# An antibody Fv against a bacterial bleomycin resistance protein

The binder covers a largely helical face of the bleomycin resistance protein, where two helices and their adjoining loops present acidic side chains among hydrophobic ones. All structures and binding outcomes here come from computation, and none has been measured.

Target: MTNFIQVTPFLHVRDLEAALTFFVDLLGFDVPYRQPGYAYVHRETVGFRLLQAEEDSLAPKGAGGFAYYIDVRDVDAVVAELKPRLAALPPEDVHGPVDQGYGQREFMVRAPDGGLLVFGQAIAR

Starting Fv: VH: EVQLVESGGGLIQPGGSLRLSCAASGLKIRRYIIHWVRQAPGKGLEWVSVLFISGSISYADSVKGRFTISRNNSKNTLYLQMNSLRAEDTAIYYCARTSYASLDSWGQGTLVTVSS VL: DIQMTQSPSSVSASVGDRVTITCRASQGINKYLAWYQQKPGKAPQLLIYATSTLYSGVPPRFSGSGSGTDFTLTITSLQPEDFASYYCQQAYNPSDYTFGGGTKVEIK

Backbone model:
Amino acid sequence: MTNFIQVTPFLHVRDLEAALTFFVDLLGFDVPYRQPGYAYVHRETVGFRLLQAEEDSLAPKGAGGFAYYIDVRDVDAVVAELKPRLAALPPEDVHGPVDQGYGQREFMVRAPDGGLLVFGQAIAR
Amino acid sequence: EVQLVESGGGLIQPGGSLRLSCAASGLKIRRYIIHWVRQAPGKGLEWVSVLFISGSISYADSVKGRFTISRNNSKNTLYLQMNSLRAEDTAIYYCARTSYASLDSWGQGTLVTVSS
Amino acid sequence: DIQMTQSPSSVSASVGDRVTITCRASQGINKYLAWYQQKPGKAPQLLIYATSTLYSGVPPRFSGSGSGTDFTLTITSLQPEDFASYYCQQAYNPSDYTFGGGTKVEIK
């Protein structure tokens, strides 16, 4: 039995309610824990810790951020589930699916504070 | 405490226009997906329109081209402009916020009656 | 357009009874199914979201189950305050929400 279980990145967000709308209402995550200024969102083995930051402590929207790669067994199933929901986002925040030259089929969604979620499935080259 | 209060309903002749308002308190409407849902007297619930956080909009086919959803963020108020009203538009109109991918907060509704 | 077929349209029951309401979607809607309770003259209230998760303050005698296209709301011991209308709703496509036709639960 291994001692290390998983990593759950902190995402610094300007508005916790908007971030919860993104993860919960659009991406179908659960909220196992929430308090003022903080929420843990989770779906299967994937989780994020949403921490509300002061307005001035974040980069300008769209200036970039970390990318988070979520390995999935079937990216086309992710697309089929999420497509009607992602109509709520600006078109420039949703990309793919696309087959990449490094052997991954990827579907990408930009979070409100600029972080990129990449859903990736290994494919034959 | 989250509250949504609809207003602007009334009696109108077919072909007329009304604007409904949904005033919010305890939340900022620009941060939530908000819907209009209606219920004809003695009937079930019917979805009407959605305004997404991005500003994207969708309408039920039965109201497309006649109804316009909008918001004023500084007044924290959602609107439904209803034109070319028909008898079948007679209903109680609710605004409702999405949370947990479901409509968790509803207003009390405002009655629209379209009758000669 | 995703059609939601809800049955029965009404049920007469006594306090303490077990009541079961079913809802069928015309296509797969994953877990995105909600249940609402509506009392006469009042707005609907959320009971259950994501098929089986009870909304805050909802008594544990309410439960939801199902997946894909077939869903069930169960009240395990009907109470006087449970006489109301119940609606299912697919929340899979937020650009075109649809509701079931409703079930009126009446005192026998």
């Amino acid at each position: 039995m291994t001692n290390f279980i998983q990593v759950t990145p902190f995402l610094h967000v300007r508005d916790l309610e908007a971030a919860l709308t993104f993860f919960v209402d659009l991406l179908g995550f659960d909220v196992p824990y929430r308090q003022p200024g903080y929420a843990y969102v989770h779906r299967e083995t994937v989780g994020f810790r949403l921490l509300q930051a002061e307005e001035d402590s974040l980069a300008p929207k769209g200036a970039g951020g970390f990318a988070y790669y979520i390995d999935v067994r079937d990216v086309d199933a992710v697309v089929a589930e999420l497509k009607p929901r992602l109509a709520a986002l600006p078109p420039e925040d949703v990309h793919g699916p696309v087959d990449q030259g490094y052997g991954q089929r990827e579907f990408m969604v930009r979070a409100p504070d600029g972080g990129l979620l990449v859903f990736g499935q290994a494919i034959a080259r | 405490e989250v509250q949504l209060v609809e207003s602007g309903g009334g009696l109108i002749q077919p072909g007329g226009s009304l604007r409904l308002s949904c005033a919010a308190s305890g939340l900022k409407i620009r941060r939530y997906i908000i819907h209009w849902v209606r219920q004809a007297p003695g009937k079930g619930l019917e979805w009407v329109s959605v305004l997404f956080i991005s500003g994207s909009i969708s309408y039920a086919d039965s109201v497309k081209g006649r109804f316009t959803i909008s918001r004023n963020n500084s007044k924290n108020t959602l609107y439904l402009q209803m034109n070319s009203l028909r008898a079948e538009d007679t209903a109680i109109y609710y605004c409702a916020r999405t949370s947990y991918a479901s409509l968790d907060s509803w207003g009390q509704g405002t009655l629209v009656t379209v009758s000669s | 357009d995703i059609q939601m077929t809800q049955s029965p349209s009404s049920v007469s029951a006594s306090v303490g009874d077990r009541v079961t309401i079913t809802c069928r979607a015309s296509q797969g809607i994953n877990k995105y199914l909600a249940w609402y309770q509506q009392k006469p003259g009042k707005a609907p209230q959320l009971l259950i979201y994501a098929t089986s998760t009870l909304y805050s303050g909802v008594p544990p005698r309410f439960s939801g189950s199902g997946s894909g296209t077939d869903f069930t709301l169960t009240i395990t011991s009907l109470q006087p305050e449970d006489f109301a209308s119940y609606y299912c709703q697919q929340a899979y496509n937020p650009s075109d929400y649809t509701f079931g036709g409703g079930t009126k639960v009446e005192i026998k």

H: and L: mark the binder's heavy and light chains, each numbered sequentially, and target residues carry no prefix. At the start, the heavy loops lie mainly along D15 to D25 and reach across to A88, while the light loops meet A80 to R85.

## Candidate 1

Two mutations go into CDR-H3, S to R at position H:99 and Y to N at H:100. The pair is predicted to strengthen binding and becomes the running best.

The serine only grazed D25, whereas arginine reaches E17 for a salt bridge, a natural fit for this acidic helix. H:N100 trades the tyrosine's packing on V31 for V24 and keeps the backbone hydrogen bond to D25.

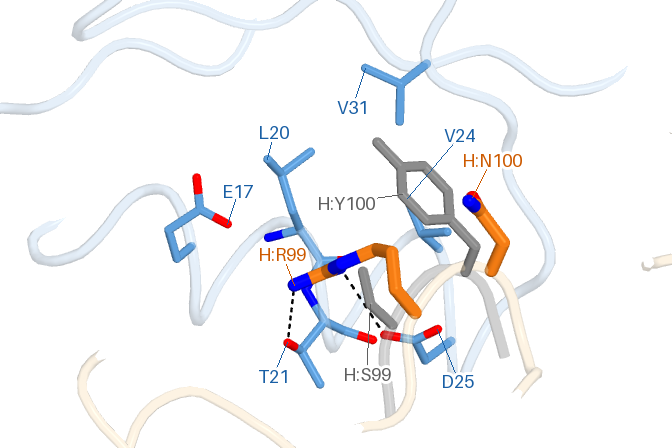
H:S99R and H:Y100N near E17, V24, D25 and V31, with old side chains gray, new ones orange and target residues blue. Only one of the repeated predictions is pictured each time, with dashes for its possible hydrogen bonds; the text follows the consensus of the predictions, so the two can differ.

## Candidate 2

This candidate combines R to Y at H:31 and Y to K at H:32 in CDR-H1, R to I at H:99, and Y to K at L:92 in CDR-L3. It comes out far behind in the prediction.

The model cannot place it reliably. The mutations remove the salt-bridge partners of D15 and E17 and a ring lying on E81 and P84, so several losses may add up.

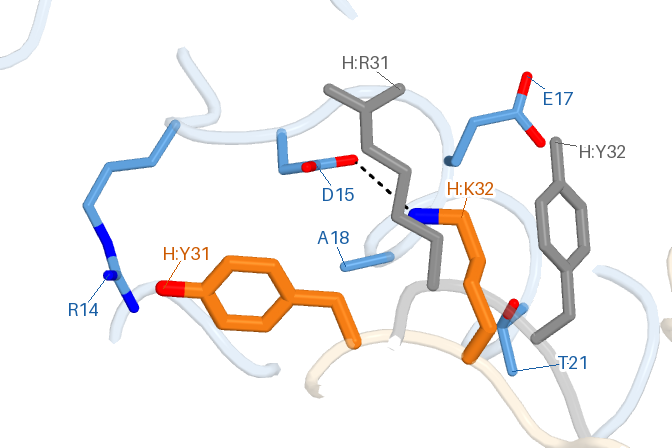
H:R31Y and H:Y32K beside D15, E17, A18 and T21.

## Candidate 3

CDR-L1 takes N to P at L:30 and K to R at L:31, while CDR-L3 takes Y to D at L:92 and N to L at L:93. By the model, binding is much less likely.

No dependable pose emerges. Aspartate would put a negative charge where L:Y92 rested against E81, one plausible cause among the four changes.

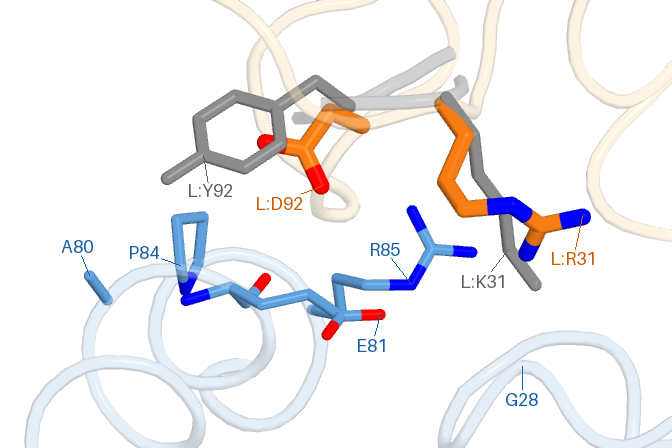
L:Y92D and L:K31R, overlaid on the earlier pose, with G28, E81, P84 and R85.

## Candidate 4

R to S at H:31 comes with A to L at H:101 in CDR-H3. Predicted binding improves greatly, making this the running best.

Serine replaces the salt bridge to D15 with a hydrogen bond, adds packing on A18 and preserves the backbone bond to T21. Leucine keeps its backbone bond to D25 and now packs against that residue too. H:R99 also gains a bond to the E17 backbone. A closer fit may explain the gain, though neither mutation can take sole credit.

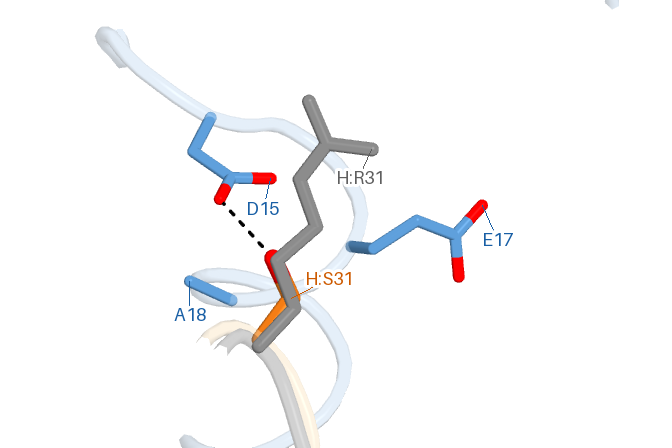
H:R31S next to D15, E17 and A18.

## Candidate 5

The mutations are S to T at H:31 and T to N at H:98, at the base of CDR-H3. Together they are predicted to weaken binding sharply.

H:T31 still packs in place but loses the hydrogen bond to D15. H:N98 swaps packing on D25 for a hydrogen bond, and H:R99 lets go of the E17 backbone. These modest changes do not fully explain so large a drop.

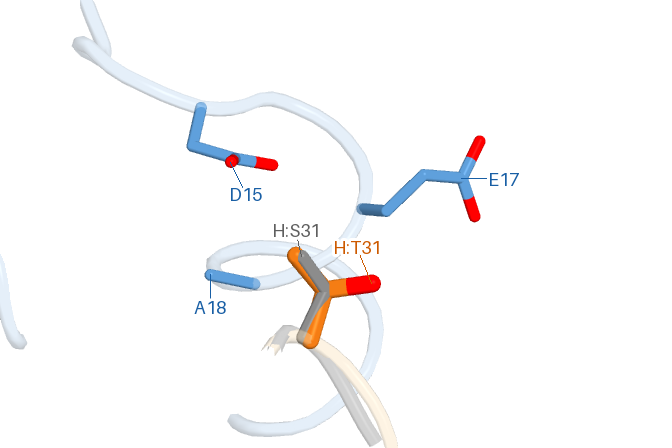
H:S31T against D15, E17 and A18.

## Candidate 6

Here S to Q at H:31 accompanies S to I at H:54 in CDR-H2. The candidate falls well behind in the prediction.

Its placement is uncertain. Both serines made hydrogen bonds, to D15 and the A88 backbone respectively. Glutamine may be too long for the first, and isoleucine has no hydroxyl for the second.

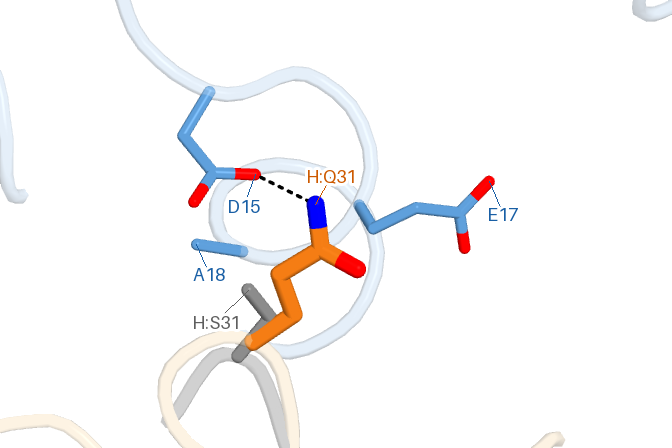
H:S31Q with D15, E17 and A18.

## Candidate 7

I to M at H:34 in CDR-H1 is paired with N to E at L:93. The model makes this variant less likely to bind.

Neither residue at H:34 holds a steady target contact, and L:E93 packs on P84 as asparagine did. Elsewhere, H:L101 gains V24, but H:R99 loses contacts with L20, T21 and the E17 backbone, suggesting an indirect effect.

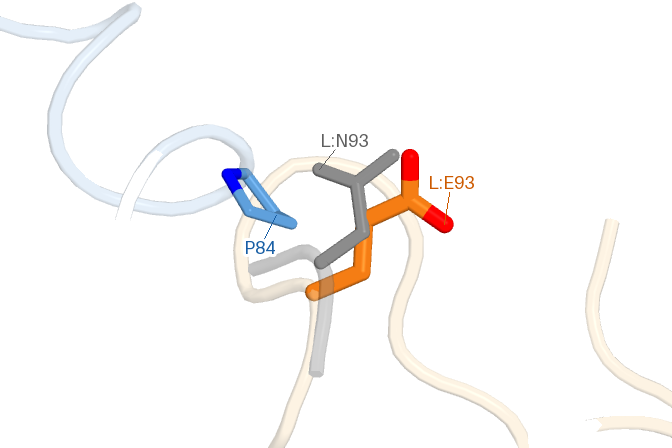
L:N93E beside P84.

## Candidate 8

CDR-H2 receives I to F at H:53, S to T at H:54 and S to Y at H:56, alongside Y to F at L:92. This set comes out ahead in the prediction and is carried forward.

H:F53 leaves A18 and spreads over T21, F22 and L26, a largely hydrophobic patch suited to a ring. H:Y56 extends packing from A88 to A87, and H:T54 retains the bond to the A88 backbone. L:F92 gives up a hydrogen bond to the A80 backbone but stays on E81 and P84. With H:F52 also reaching L26 and H:L101 reaching R85, broader packing is the likely benefit.

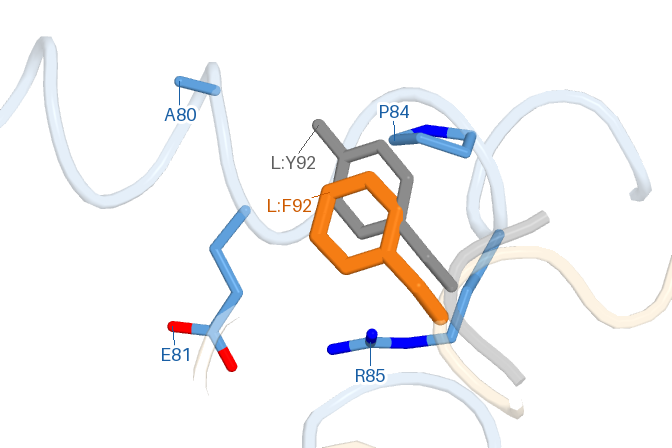
L:Y92F among A80, E81, P84 and R85.

## Candidate 9

F to T at H:53 is combined with L to Y at H:101. Predicted binding is essentially unchanged, and candidate 8 remains the running best.

Threonine keeps T21 but loses F22 and L26. H:Y101 exchanges packing on D25 and R85 for V24 and G28, and hydrogen bonds to D30 and the backbones of G28 and F29. The gains and losses may cancel.

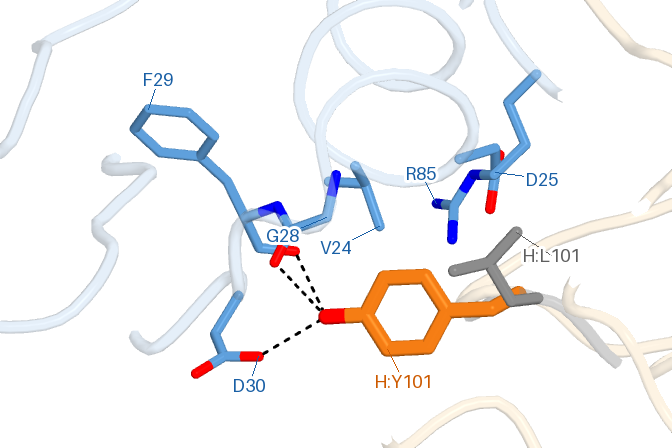
H:L101Y with V24, D25, G28, F29, D30 and R85.

## Candidate 10

This one carries F to V at H:53, R to I at H:99, L to I at H:101 and Y to V at L:32 in CDR-L1. The prediction puts it far behind.

The model settles on no reliable pose. In the running best, H:R99 packs on L20, hydrogen bonds to T21 and forms a salt bridge with D25, while L:Y32 hydrogen bonds to E81. Aliphatic side chains cannot supply those polar interactions.

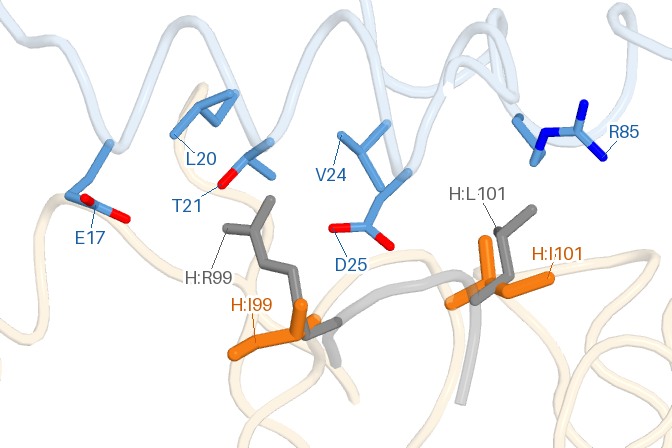
H:R99I and H:L101I, overlaid on the earlier pose, near L20, T21, D25 and R85.

## Candidate 11

T to D at H:54 joins Y to W at L:32. Binding is predicted to weaken.

Aspartate loses the bond to the A88 backbone, probably because a carboxylate cannot donate to a carbonyl. Tryptophan still bonds to E81 but packs on G28 instead of R85, and H:Y56 slips off A87.

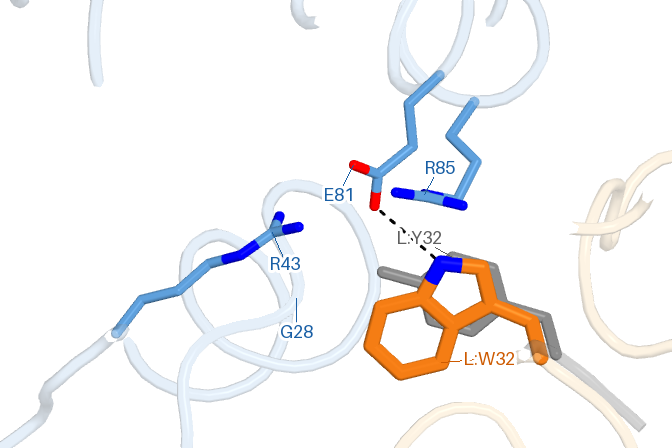
L:Y32W near G28, R43, E81 and R85.

## Candidate 12

S to R at H:31 restores the starting residue, together with N to E at L:93. The pair lands behind the running best in the prediction.

H:R31 regains its salt bridge to D15 but loses A18, and H:R30 replaces H:K28 as another partner of D15. L:E93 stays on P84, while H:R99 leaves L20. Because the glutamate also appears in candidate 7, the arginine cannot be singled out.

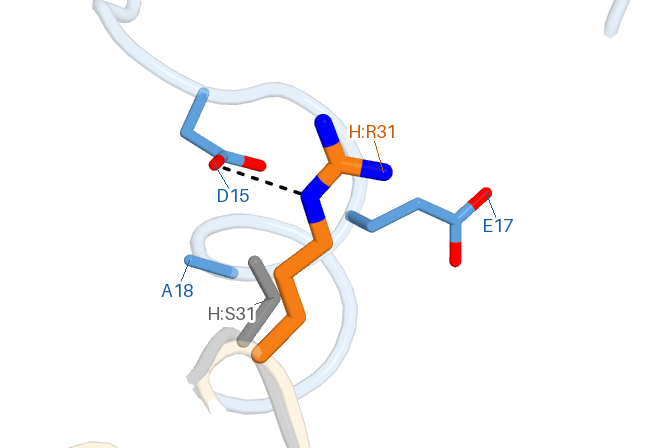
H:S31R facing D15, E17 and A18.

## Candidate 13

The changes are S to A at H:31, F to P at H:53, N to P at H:100 and Y to R at L:32. This combination is far less likely to bind, by the model.

Alanine loses D15, and H:P53 loses F22 and L26. H:P100, lacking an amide hydrogen, no longer bonds to D25. L:R32 forms a salt bridge with E81 but sits near R43 and R85, where repulsion may offset it.

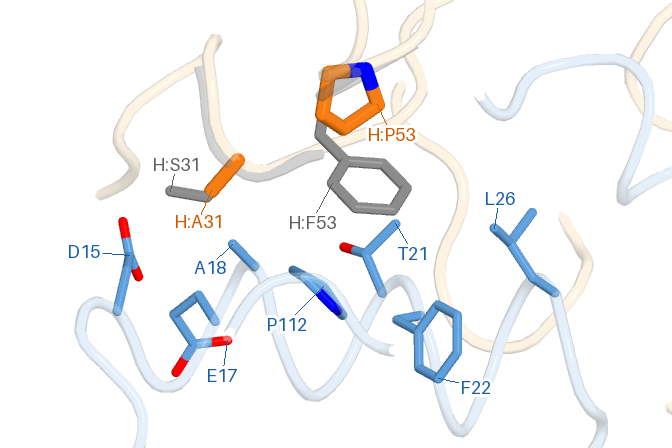
H:S31A and H:F53P with D15, A18, T21, F22 and L26.

## Candidate 14

K to E at H:28 in CDR-H1 comes with T to I at H:54, N to I at H:100 and N to T at L:93. The model predicts much weaker binding.

The pose shifts, and the salt bridge to D15, the hydrogen bonds to A88 and D25, and the packing of L:93 on P84 all go. Charge reversal beside D15 is a plausible contributor, though some losses may simply follow from the movement.

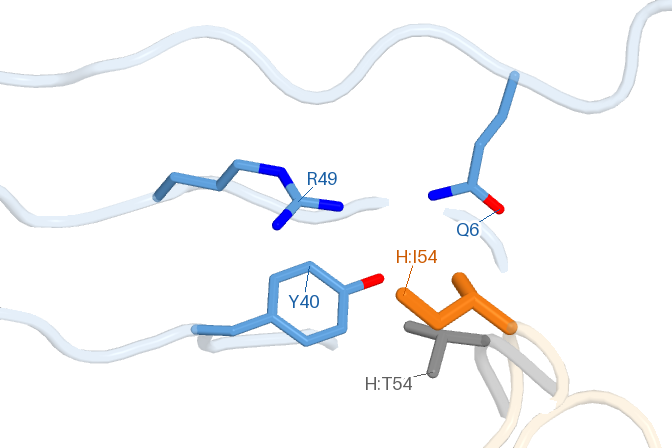
H:T54I with Q6, Y40 and R49, the old binder overlaid on the new pose.

## Candidate 15

S to L at H:31, Y to R at H:32 and F to E at H:53 are combined with N to Y at L:30. In the prediction, the result trails by a wide margin.

H:R32 gains a salt bridge to E17, and L:Y30 packs on E81. However, H:L31 keeps only packing on D15, and H:E53 loses F22 and L26, a poor setting for a charge. H:K28 and H:R99 also shed contacts, so the losses appear to dominate.

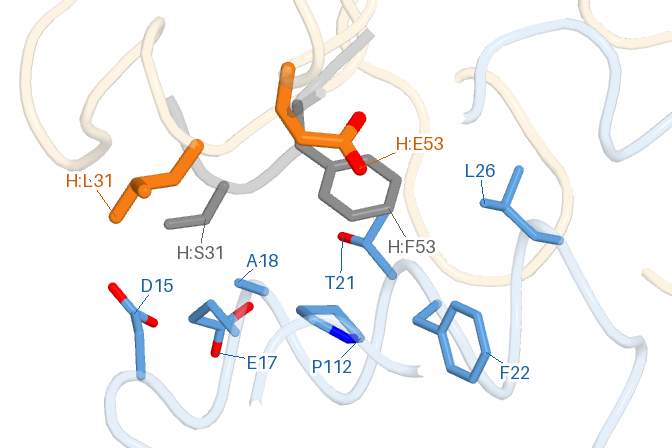
H:S31L and H:F53E beside D15, A18, T21, F22 and L26.

## What the target asks of a binder

Candidate 8 is the best overall, carrying the mutations of candidates 1, 4 and 8. Its interface is modelled with confidence, and it is predicted to bind far better than the starting Fv.

Final Fv: VH: EVQLVESGGGLIQPGGSLRLSCAASGLKIRSYIIHWVRQAPGKGLEWVSVLFFTGYISYADSVKGRFTISRNNSKNTLYLQMNSLRAEDTAIYYCARTRNLSLDSWGQGTLVTVSS VL: DIQMTQSPSSVSASVGDRVTITCRASQGINKYLAWYQQKPGKAPQLLIYATSTLYSGVPPRFSGSGSGTDFTLTITSLQPEDFASYYCQQAFNPSDYTFGGGTKVEIK

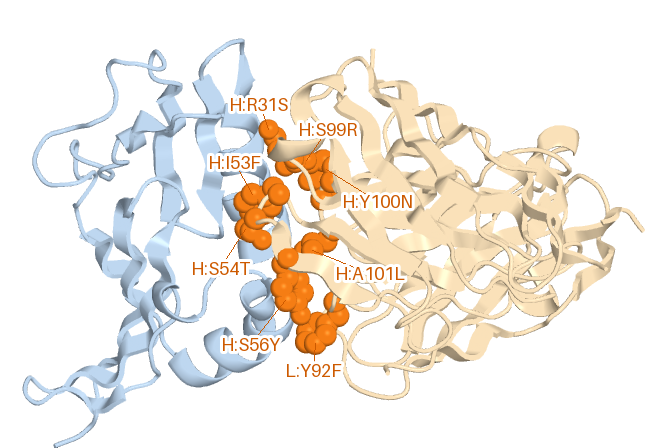
The final complex, with the target pale blue, the binder pale orange and side chains that differ from the start as orange spheres.

Along the acidic stretch, the predictions favor lysine at H:28 and a small serine at H:31 for D15, tyrosine at H:32 for E17, and arginine at H:99 for T21 and D25. The backbone of H:100 and H:101 should stay free to hydrogen bond to D25, with leucine, or possibly tyrosine, at H:101.

In CDR-H2, they favor aromatic rings at H:52, H:53 and H:56 over F22, L26, A87 and A88, with serine or threonine at H:54 for the A88 backbone. On the light chain, tyrosine at L:32 and a ring at L:92 cover E81, P84 and R85.

They disfavor bulk at H:31, isoleucine at H:54 or H:99, proline at H:100, charge at H:53 or L:92, and acidic residues at H:28, H:54 or L:93. Every candidate changes several residues at once, so these single-position preferences remain inferences.